Researcher: A methionine sits among charged side chains on the helical face of this target, a WXG100 family type VII secretion target from Pseudobutyrivibrio.

The target sequence is: MAKAGMETDIVSDKLRDLVTKAGNLDDISTGVNNLAAPLSEAWGGADAAAAVDYINALSTKMASMSEEIMKIHGWAETTMNNYIDEANKGANAYE

The starting nanobody is: EVQLVESGGGVVQPGGSLRLSCVASRISISGRFMAWYRQTPGNQRDWLATIYSPDLKVYADSVKGRFTVSRDNAKNTVYLQMNSLRPEDTALYYCRDLTGDYWGQGTLVTVSS

Co-folded model of the target and the binder:
């Protein structure tokens, strides 16, 4: 079928890469968040709360980026599948 | 071998609700992106929702606000709560492990008067 501006095999491969990257980033986010408690205990004193807040904010930003990656993945997969569906309709019309 | 088994499909009236389940075996869903799709005859599977954690869920616009994805890692199970069902929600619903690229066999949902 015509590849009218989309190479579906390449797109599918890159979509799998996106899933891997989103998972890696979310794992890093969790790892960053897990530093908060031991750092708070080791730091002691008035500045411990501020350090924990900074770590939590950083972890939250990383998780938010993973969410955005997966939104892009969902959109891209839907777009690719709609393209394939329309191409198949064209092939059937050719008969 | 990895298996994903969907259940909970059936016939409901418009406006009704169903809860689908997807039980995984031979893999742990922990640490994996899990997703739900649906398919009508002659078309590709349409993506509906993806979940990684309680705080990382994404939805297709067509189901946002009506469908909720969730997971129970201890039961190795993913759920899809479907509310305010419409006749156009009639389809075969699939669970997918996006991380490992495994699919279930599907469970049929029919929404009709």
């Amino acid at each position: 079928m015509a590849k009218a501006g989309m190479e579906t095999d390449i797109v599918s491969d890159k979509l799998r890469d996106l899933v891997t990257k989103a998972g890696n980033l979310d794992d890093i986010s969790t790892g960053v968040n897990n530093l908060a408690a031991p750092l708070s205990e080791a730091w002691g004193g008035a500045d411990a709360a501020a350090a924990v807040d900074y770590i939590n904010a950083l972890s939250t930003k990383m998780a938010s980026m993973s969410e955005e990656i997966m939104k892009i993945h969902g959109w891209a997969e839907t777009t690719m599948n709609n393209y394939i569906d329309e191409a198949n309709k064209g092939a059937n019309a050719y008969e | 071998e990895v298996q994903l088994v969907e259940s909970g499909g059936g016939v409901v009236q418009p406006g009704g609700s169903l809860r689908l389940s997807c039980v995984a075996s031979r893999i742990s869903i922990s640490g994996r992106f899990m997703a739900w799709y649906r398919q009508t005859p002659g078309n590709q599977r349409d993506w509906l929702a993806t979940i990684y954690s309680p705080d990382l869920k994404v939805y297709a616009d067509s189901v946002k606000g009506r469908f909720t994805v969730s997971r129970d890692n201890a039961k190795n199970t993913v759920y899809l709560q479907m509310n305010s069902l419409r006749p156009e929600d009639t389809a075969l619903y699939y669970c997918r492990d996006l991380t490992g690229d495994y699919w279930g066999q599907g469970t049929l949902v029919t929404v009709s008067s």

How should I read the comparisons?

Modeller: All structures and binding effects here are computed, and none is measured in a laboratory. Each mutant is compared with the parent, the best design so far. Nanobody numbering is sequential along the chain. The methionine is the target's Met70.

Researcher: Binder Arg32, in CDR1, has no steady contact with the target. What does Arg32→Asn do?

Modeller: It is predicted to be tolerated. Asn32 makes no lasting contact either, which probably explains the indifference. The parent keeps Arg32.

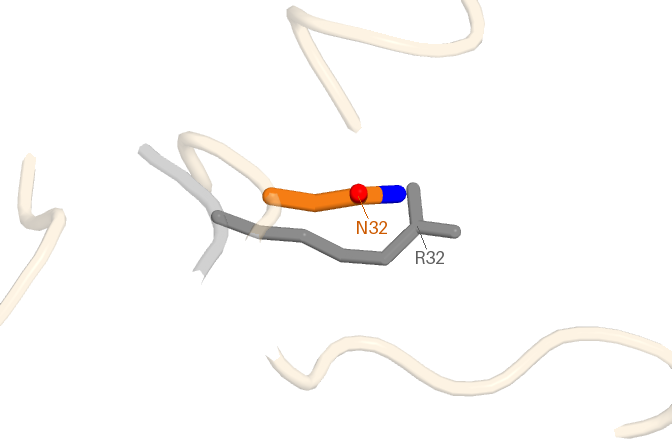
Arg32→Asn, with the old side chain gray and the new one orange; target residues, blue in the close-ups, are too distant to appear here. These views use one predicted model apiece and draw its polar contacts as dashes; the description keeps to bonds found in a majority of the models.

Researcher: In CDR2, Tyr52 rests against the target's Asp26 and hydrogen-bonds to Asp27. How about Tyr52→His?

Modeller: The replacement is predicted to be tolerated, with no clear gain. His52 touches Asp26 and hydrogen-bonds to it instead, apparently an even trade. Tyr52 stays.

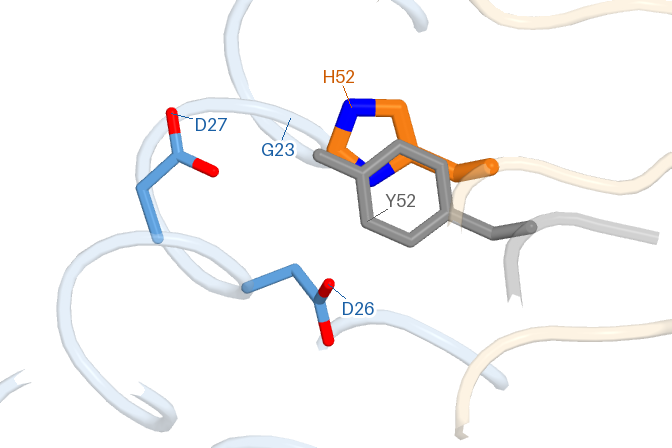
Tyr52→His beside target Gly23, Asp26 and Asp27.

Researcher: Thr99, in CDR3, only grazes the target's Val19. And Thr99→Ile?

Modeller: This mutant is predicted to be tolerated, and the parent stands. Ile99 packs against target Arg16 and Val19, and contacts appear around CDR2, but binder Phe33 loses target Ala22 and binder Val58 loses target Lys71. The gains and losses may cancel.

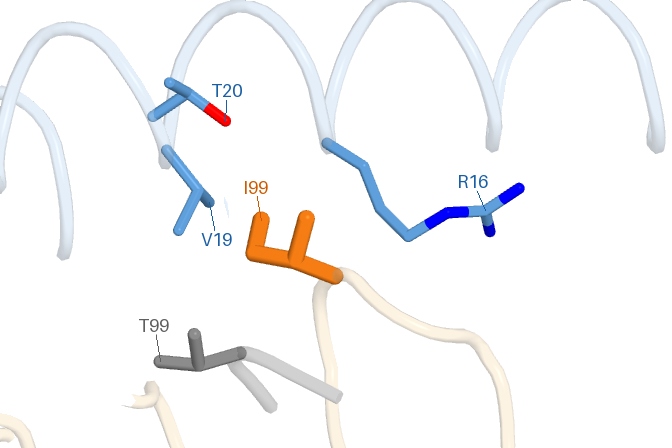
Thr99→Ile with target Arg16, Val19 and Thr20.

Researcher: Arg96, also in CDR3, forms a salt bridge with the target's Glu77. What follows from Arg96→Thr?

Modeller: It is predicted to be damaging, so Arg96 remains. The mutant has no reliable modelled placement on the target. Threonine is short and neutral, and losing the charge pair is the likely cause.

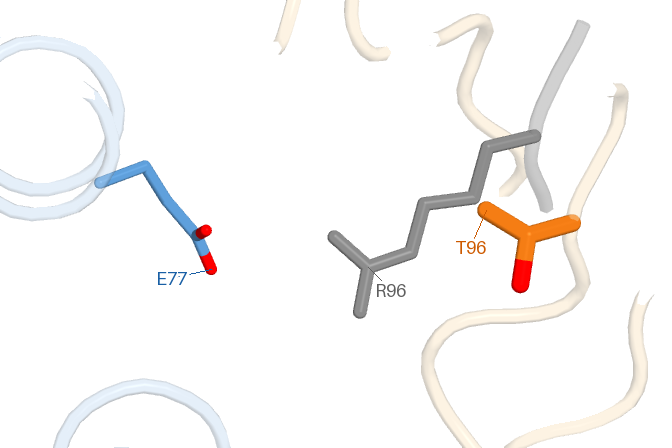
Arg96→Thr near target Glu77.

Researcher: Consider Gly100→Tyr with Asp101→Trp. In CDR3, Gly100 has no steady contact, while Asp101 lies against the target's Arg16 in a salt bridge.

Modeller: Together they are predicted to be damaging, and neither is kept. How this mutant would sit is uncertain. The lost bridge or the added bulk could be responsible, and the two replacements cannot be separated.

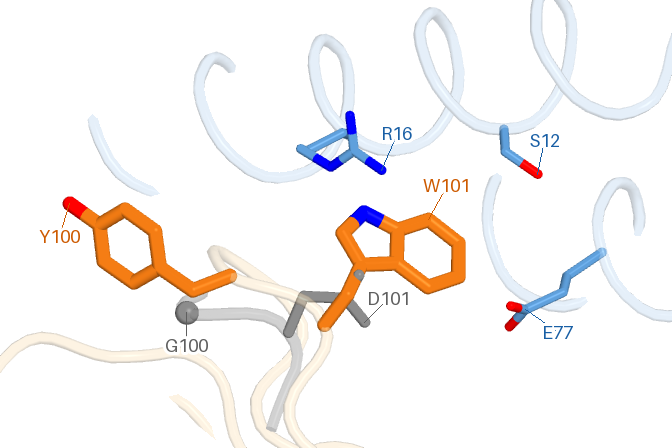
Gly100→Tyr and Asp101→Trp with target Ser12, Arg16 and Glu77.

Researcher: Leu56, in CDR2, packs against the target's Glu67 and Met70. What about Leu56→Phe?

Modeller: That is predicted to be advantageous, and the mutant becomes the parent. Phe56 keeps those neighbours and reaches target Asp26 and Ser66. The broad ring probably covers the methionine and nearby side-chain carbons more fully. Elsewhere, binder Trp47 gains a backbone hydrogen bond to target Thr78 and binder Val58 reaches Glu67, although binder Lys64 approaches the similarly charged target Lys71.

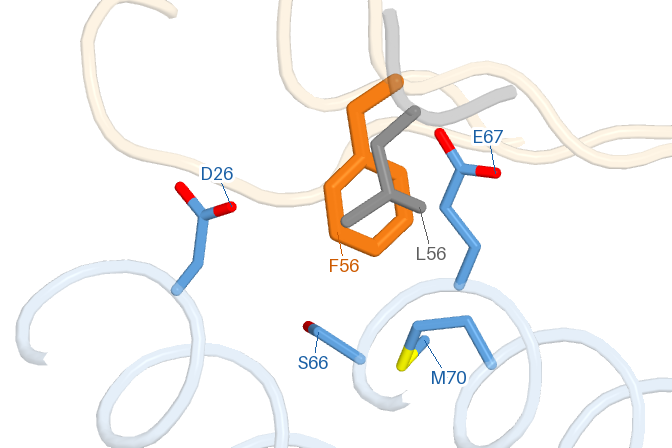
Leu56→Phe among target Asp26, Ser66, Glu67 and Met70.

Researcher: With that ring against Asp26, Ser66, Glu67 and Met70, what does Phe56→Asp do?

Modeller: It is predicted to be severely damaging, and Phe56 stays. No dependable binding arrangement emerges. Aspartate presumably gives up the nonpolar cover while bringing negative charge close to the target's Asp26 and Glu67.

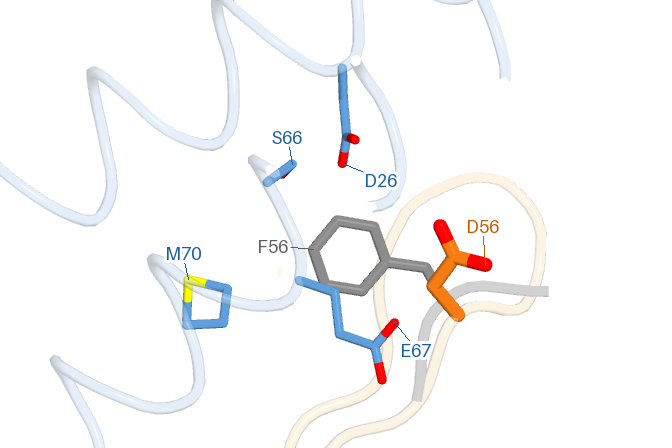
Phe56→Asp with target Asp26, Ser66, Glu67 and Met70.

Researcher: Take Asp55→Arg with Phe56→Gln. Asp55, in CDR2, just brushes the target's Glu67, and Phe56 covers the Met70 patch.

Modeller: The pair is predicted to be strongly damaging, so the parent is unchanged. Arg55 finds no steady partner. Gln56 hydrogen-bonds to Ser66 and touches Glu67 but leaves Met70 and Asp26, and Trp47 loses its bond to Thr78. Lost ring packing is plausible, though this mutant isolates neither replacement.

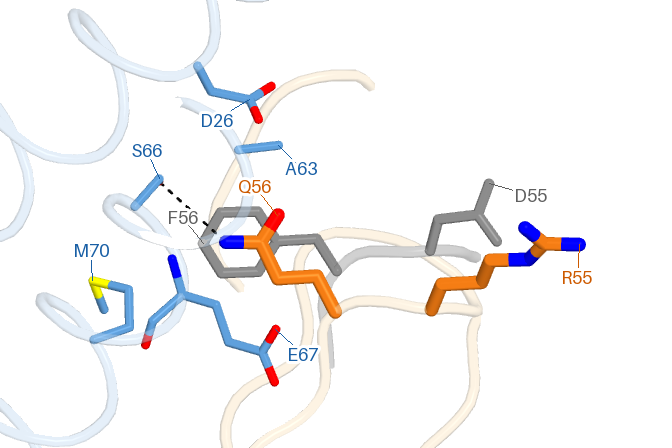
Asp55→Arg and Phe56→Gln with target Asp26, Ala63, Ser66, Glu67 and Met70.

Researcher: And Tyr52→Arg with Asp55→Arg? In this parent, Tyr52 packs against the target's Asp26, and Asp55 skims Glu67.

Modeller: This combination is predicted to be advantageous, and both replacements carry forward. Arg52 forms salt bridges with Asp26 and Asp27, packs against Gly23 and Asp26, and hydrogen-bonds to the Gly23 backbone. Arg55 hardly touches Glu67. Binder Trp47 and Asp61 also engage target Lys71, by packing and a salt bridge respectively. The contacts point toward Arg52, but removing an acid near Glu67 could help too, so the credit belongs to the pair.

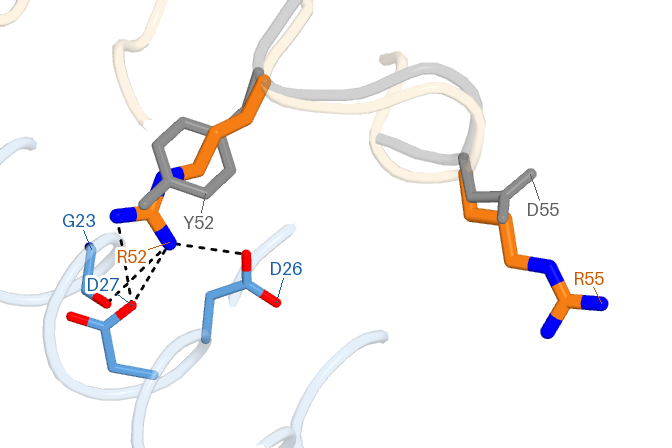
Tyr52→Arg and Asp55→Arg with target Gly23, Asp26 and Asp27.

Researcher: Neighbouring Ser53 has no steady target contact. How does Ser53→Arg fare?

Modeller: It is predicted to be advantageous and joins the parent. Arg53 makes its own salt bridge with the target's Asp26. Its length and charge probably let it reach an acid that serine could not.

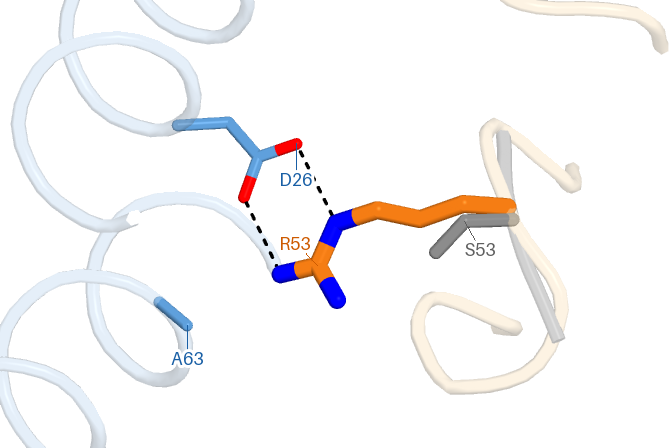
Ser53→Arg near target Asp26 and Ala63.

Researcher: What about Arg53→Val with Phe56→Glu? Arg53 pairs with Asp26, and Phe56 spans the patch from Asp26 to Met70.

Modeller: The double mutant is predicted to be heavily damaging and is dropped. Val53 has no lasting contact. Glu56 hydrogen-bonds to Ser66 and touches Glu67, but abandons Met70 and sits near the like charge of Asp26. Arg52 also loses Gly23, and Trp47 its bond to Thr78. Lost packing and less favorable charge may both contribute.

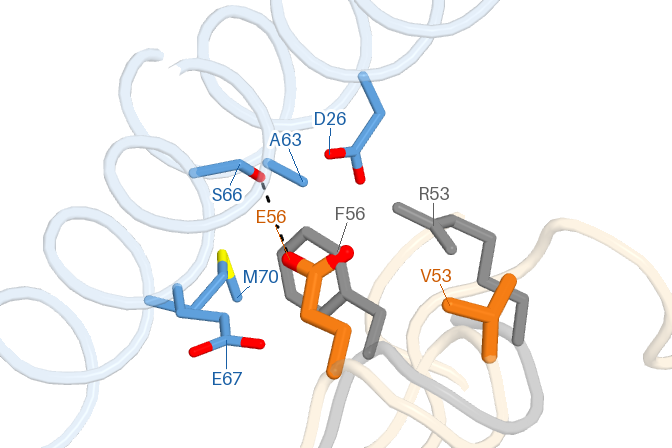
Arg53→Val and Phe56→Glu with target Asp26, Ala63, Ser66, Glu67 and Met70.

Researcher: The target patch under Phe56 includes the acids Asp26 and Glu67 as well as Met70. What does Phe56→Lys give?

Modeller: A replacement that is predicted to be damaging, leaving Phe56 in place. Lys56 packs only against Glu67, although binder Arg53 gains hydrogen bonds to target Thr30 and the Asp26 backbone. Positive charge apparently cannot substitute for covering Met70, a contact that leucine and phenylalanine both make.

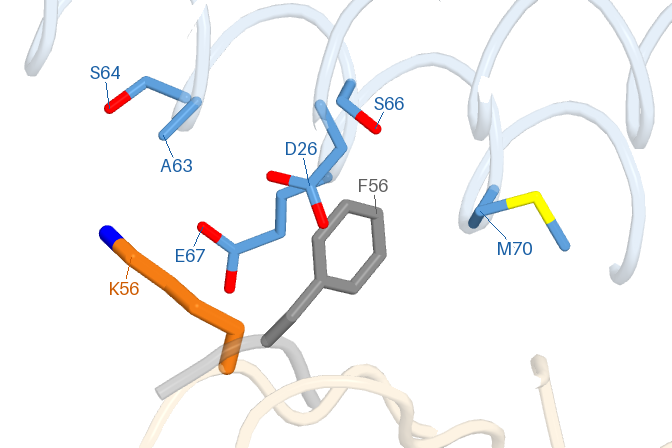
Phe56→Lys with target Asp26, Ser66, Glu67 and Met70.

Researcher: Phe33, in CDR1, nestles against the target's Val19, Ala22, Gly23 and Met70. And Phe33→Trp?

Modeller: It is predicted to be severely damaging, so Phe33 is retained. Trp33 keeps the same neighbours and adds a hydrogen bond to the Val19 backbone, so local contacts do not explain the result. Farther away, binder Asp101 loses its bridge to Arg16 and Trp47 its bond to Thr78. The larger ring may shift the whole nanobody.

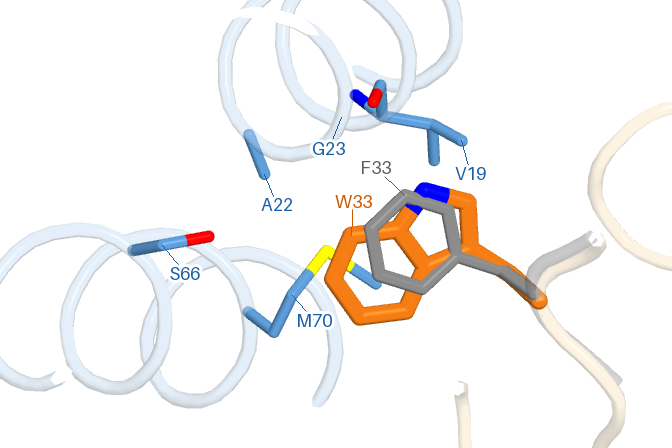
Phe33→Trp with target Val19, Ala22, Gly23, Ser66 and Met70.

Researcher: Arg52 contacts the target's Gly23 and bridges to Asp26 and Asp27. What happens with Arg52→Gln?

Modeller: Glutamine there is predicted to be strongly damaging, and Arg52 stays. Gln52 scarcely reaches Asp26. Tyrosine, histidine and arginine all pack against that acid, so this position seems to need real contact with it, which arginine supplements with charge.

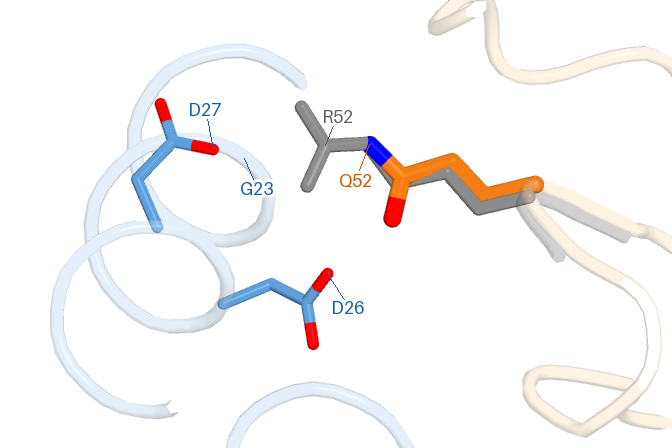
Arg52→Gln beside target Gly23, Asp26 and Asp27.

Researcher: Consider Phe33→Val with Val58→Glu. Phe33 lies between the target's Val19 and Met70, and Val58, in CDR2, packs against Glu67, Met70 and Lys71.

Modeller: These are predicted to be very damaging together, and neither is adopted. The mutant's placement is too uncertain to assign contacts. Shrinking one nonpolar neighbour of Met70 and charging another could undermine the packing, but their separate shares are unknown.

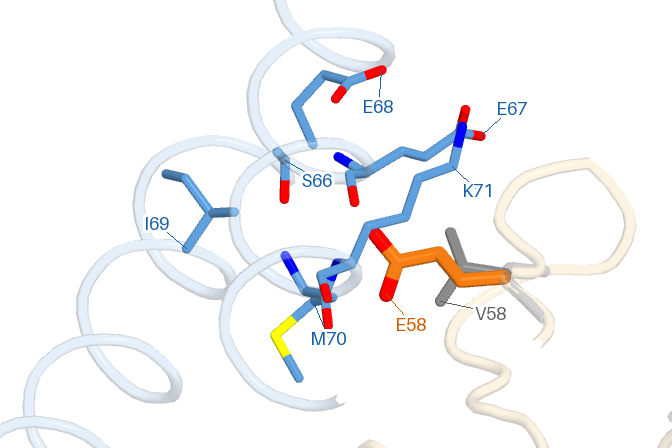
Val58→Glu, with the mutant laid onto the parent's pose, near target Glu67, Met70 and Lys71.

Researcher: And Val58→Asp alone, where valine touches Glu67, Met70 and Lys71?

Modeller: It is predicted to be damaging, so Val58 remains. Asp58 forms a salt bridge with Lys71 but gives up valine's packing. Binder Leu98 and Asp101 gain packing on target Val19 and Arg16, while Trp47 loses Gly74 and Thr78, and Arg52 its bond to Gly23. The new charge pair probably cannot repay those losses.

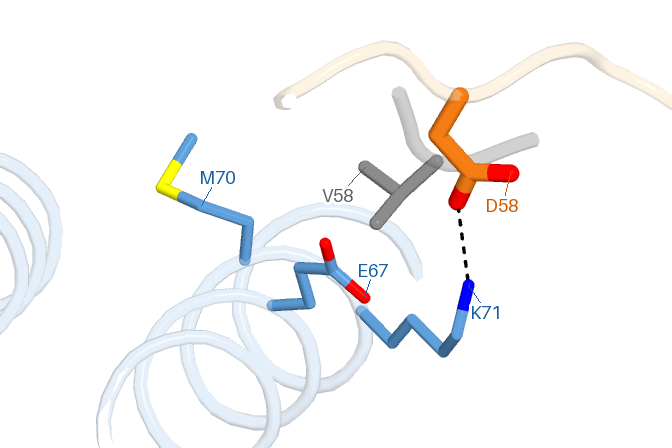
Val58→Asp with target Glu67, Met70 and Lys71.

Researcher: Which design comes out best overall?

Modeller: The one carrying Tyr52→Arg, Ser53→Arg, Asp55→Arg and Leu56→Phe, all in CDR2. It is predicted to be far better than the start, with a confidently modelled interface.

Its sequence is: EVQLVESGGGVVQPGGSLRLSCVASRISISGRFMAWYRQTPGNQRDWLATIRRPRFKVYADSVKGRFTVSRDNAKNTVYLQMNSLRPEDTALYYCRDLTGDYWGQGTLVTVSS

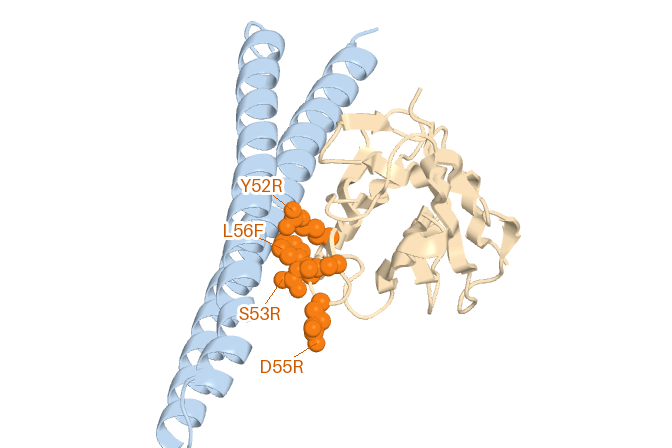
The final complex, with the target pale blue, the binder pale orange and side chains that differ from the start as orange spheres.

Researcher: What does this target want from a binder?

Modeller: The predictions favor nonpolar cover for its Met70, from binder Phe33, Phe56 and Val58, with matched charges around it: Arg52 and Arg53 at the target's Asp26 and Asp27 patch, and Arg96 at Glu77. They also support keeping Asp101 opposite Arg16, though it was never changed alone. Framework residues Tyr37 and Asn43 through Trp47 line the target helix from Gly74 to Asp85, but their preferences are untested. Binder positions 32 and 99 look more permissive.

The predictions disfavor polar or charged side chains at binder position 56, an acid at 58, tryptophan at 33, and losing the arginine at 52 or 96. A new hydrogen bond or salt bridge is not expected to compensate for uncovering Met70.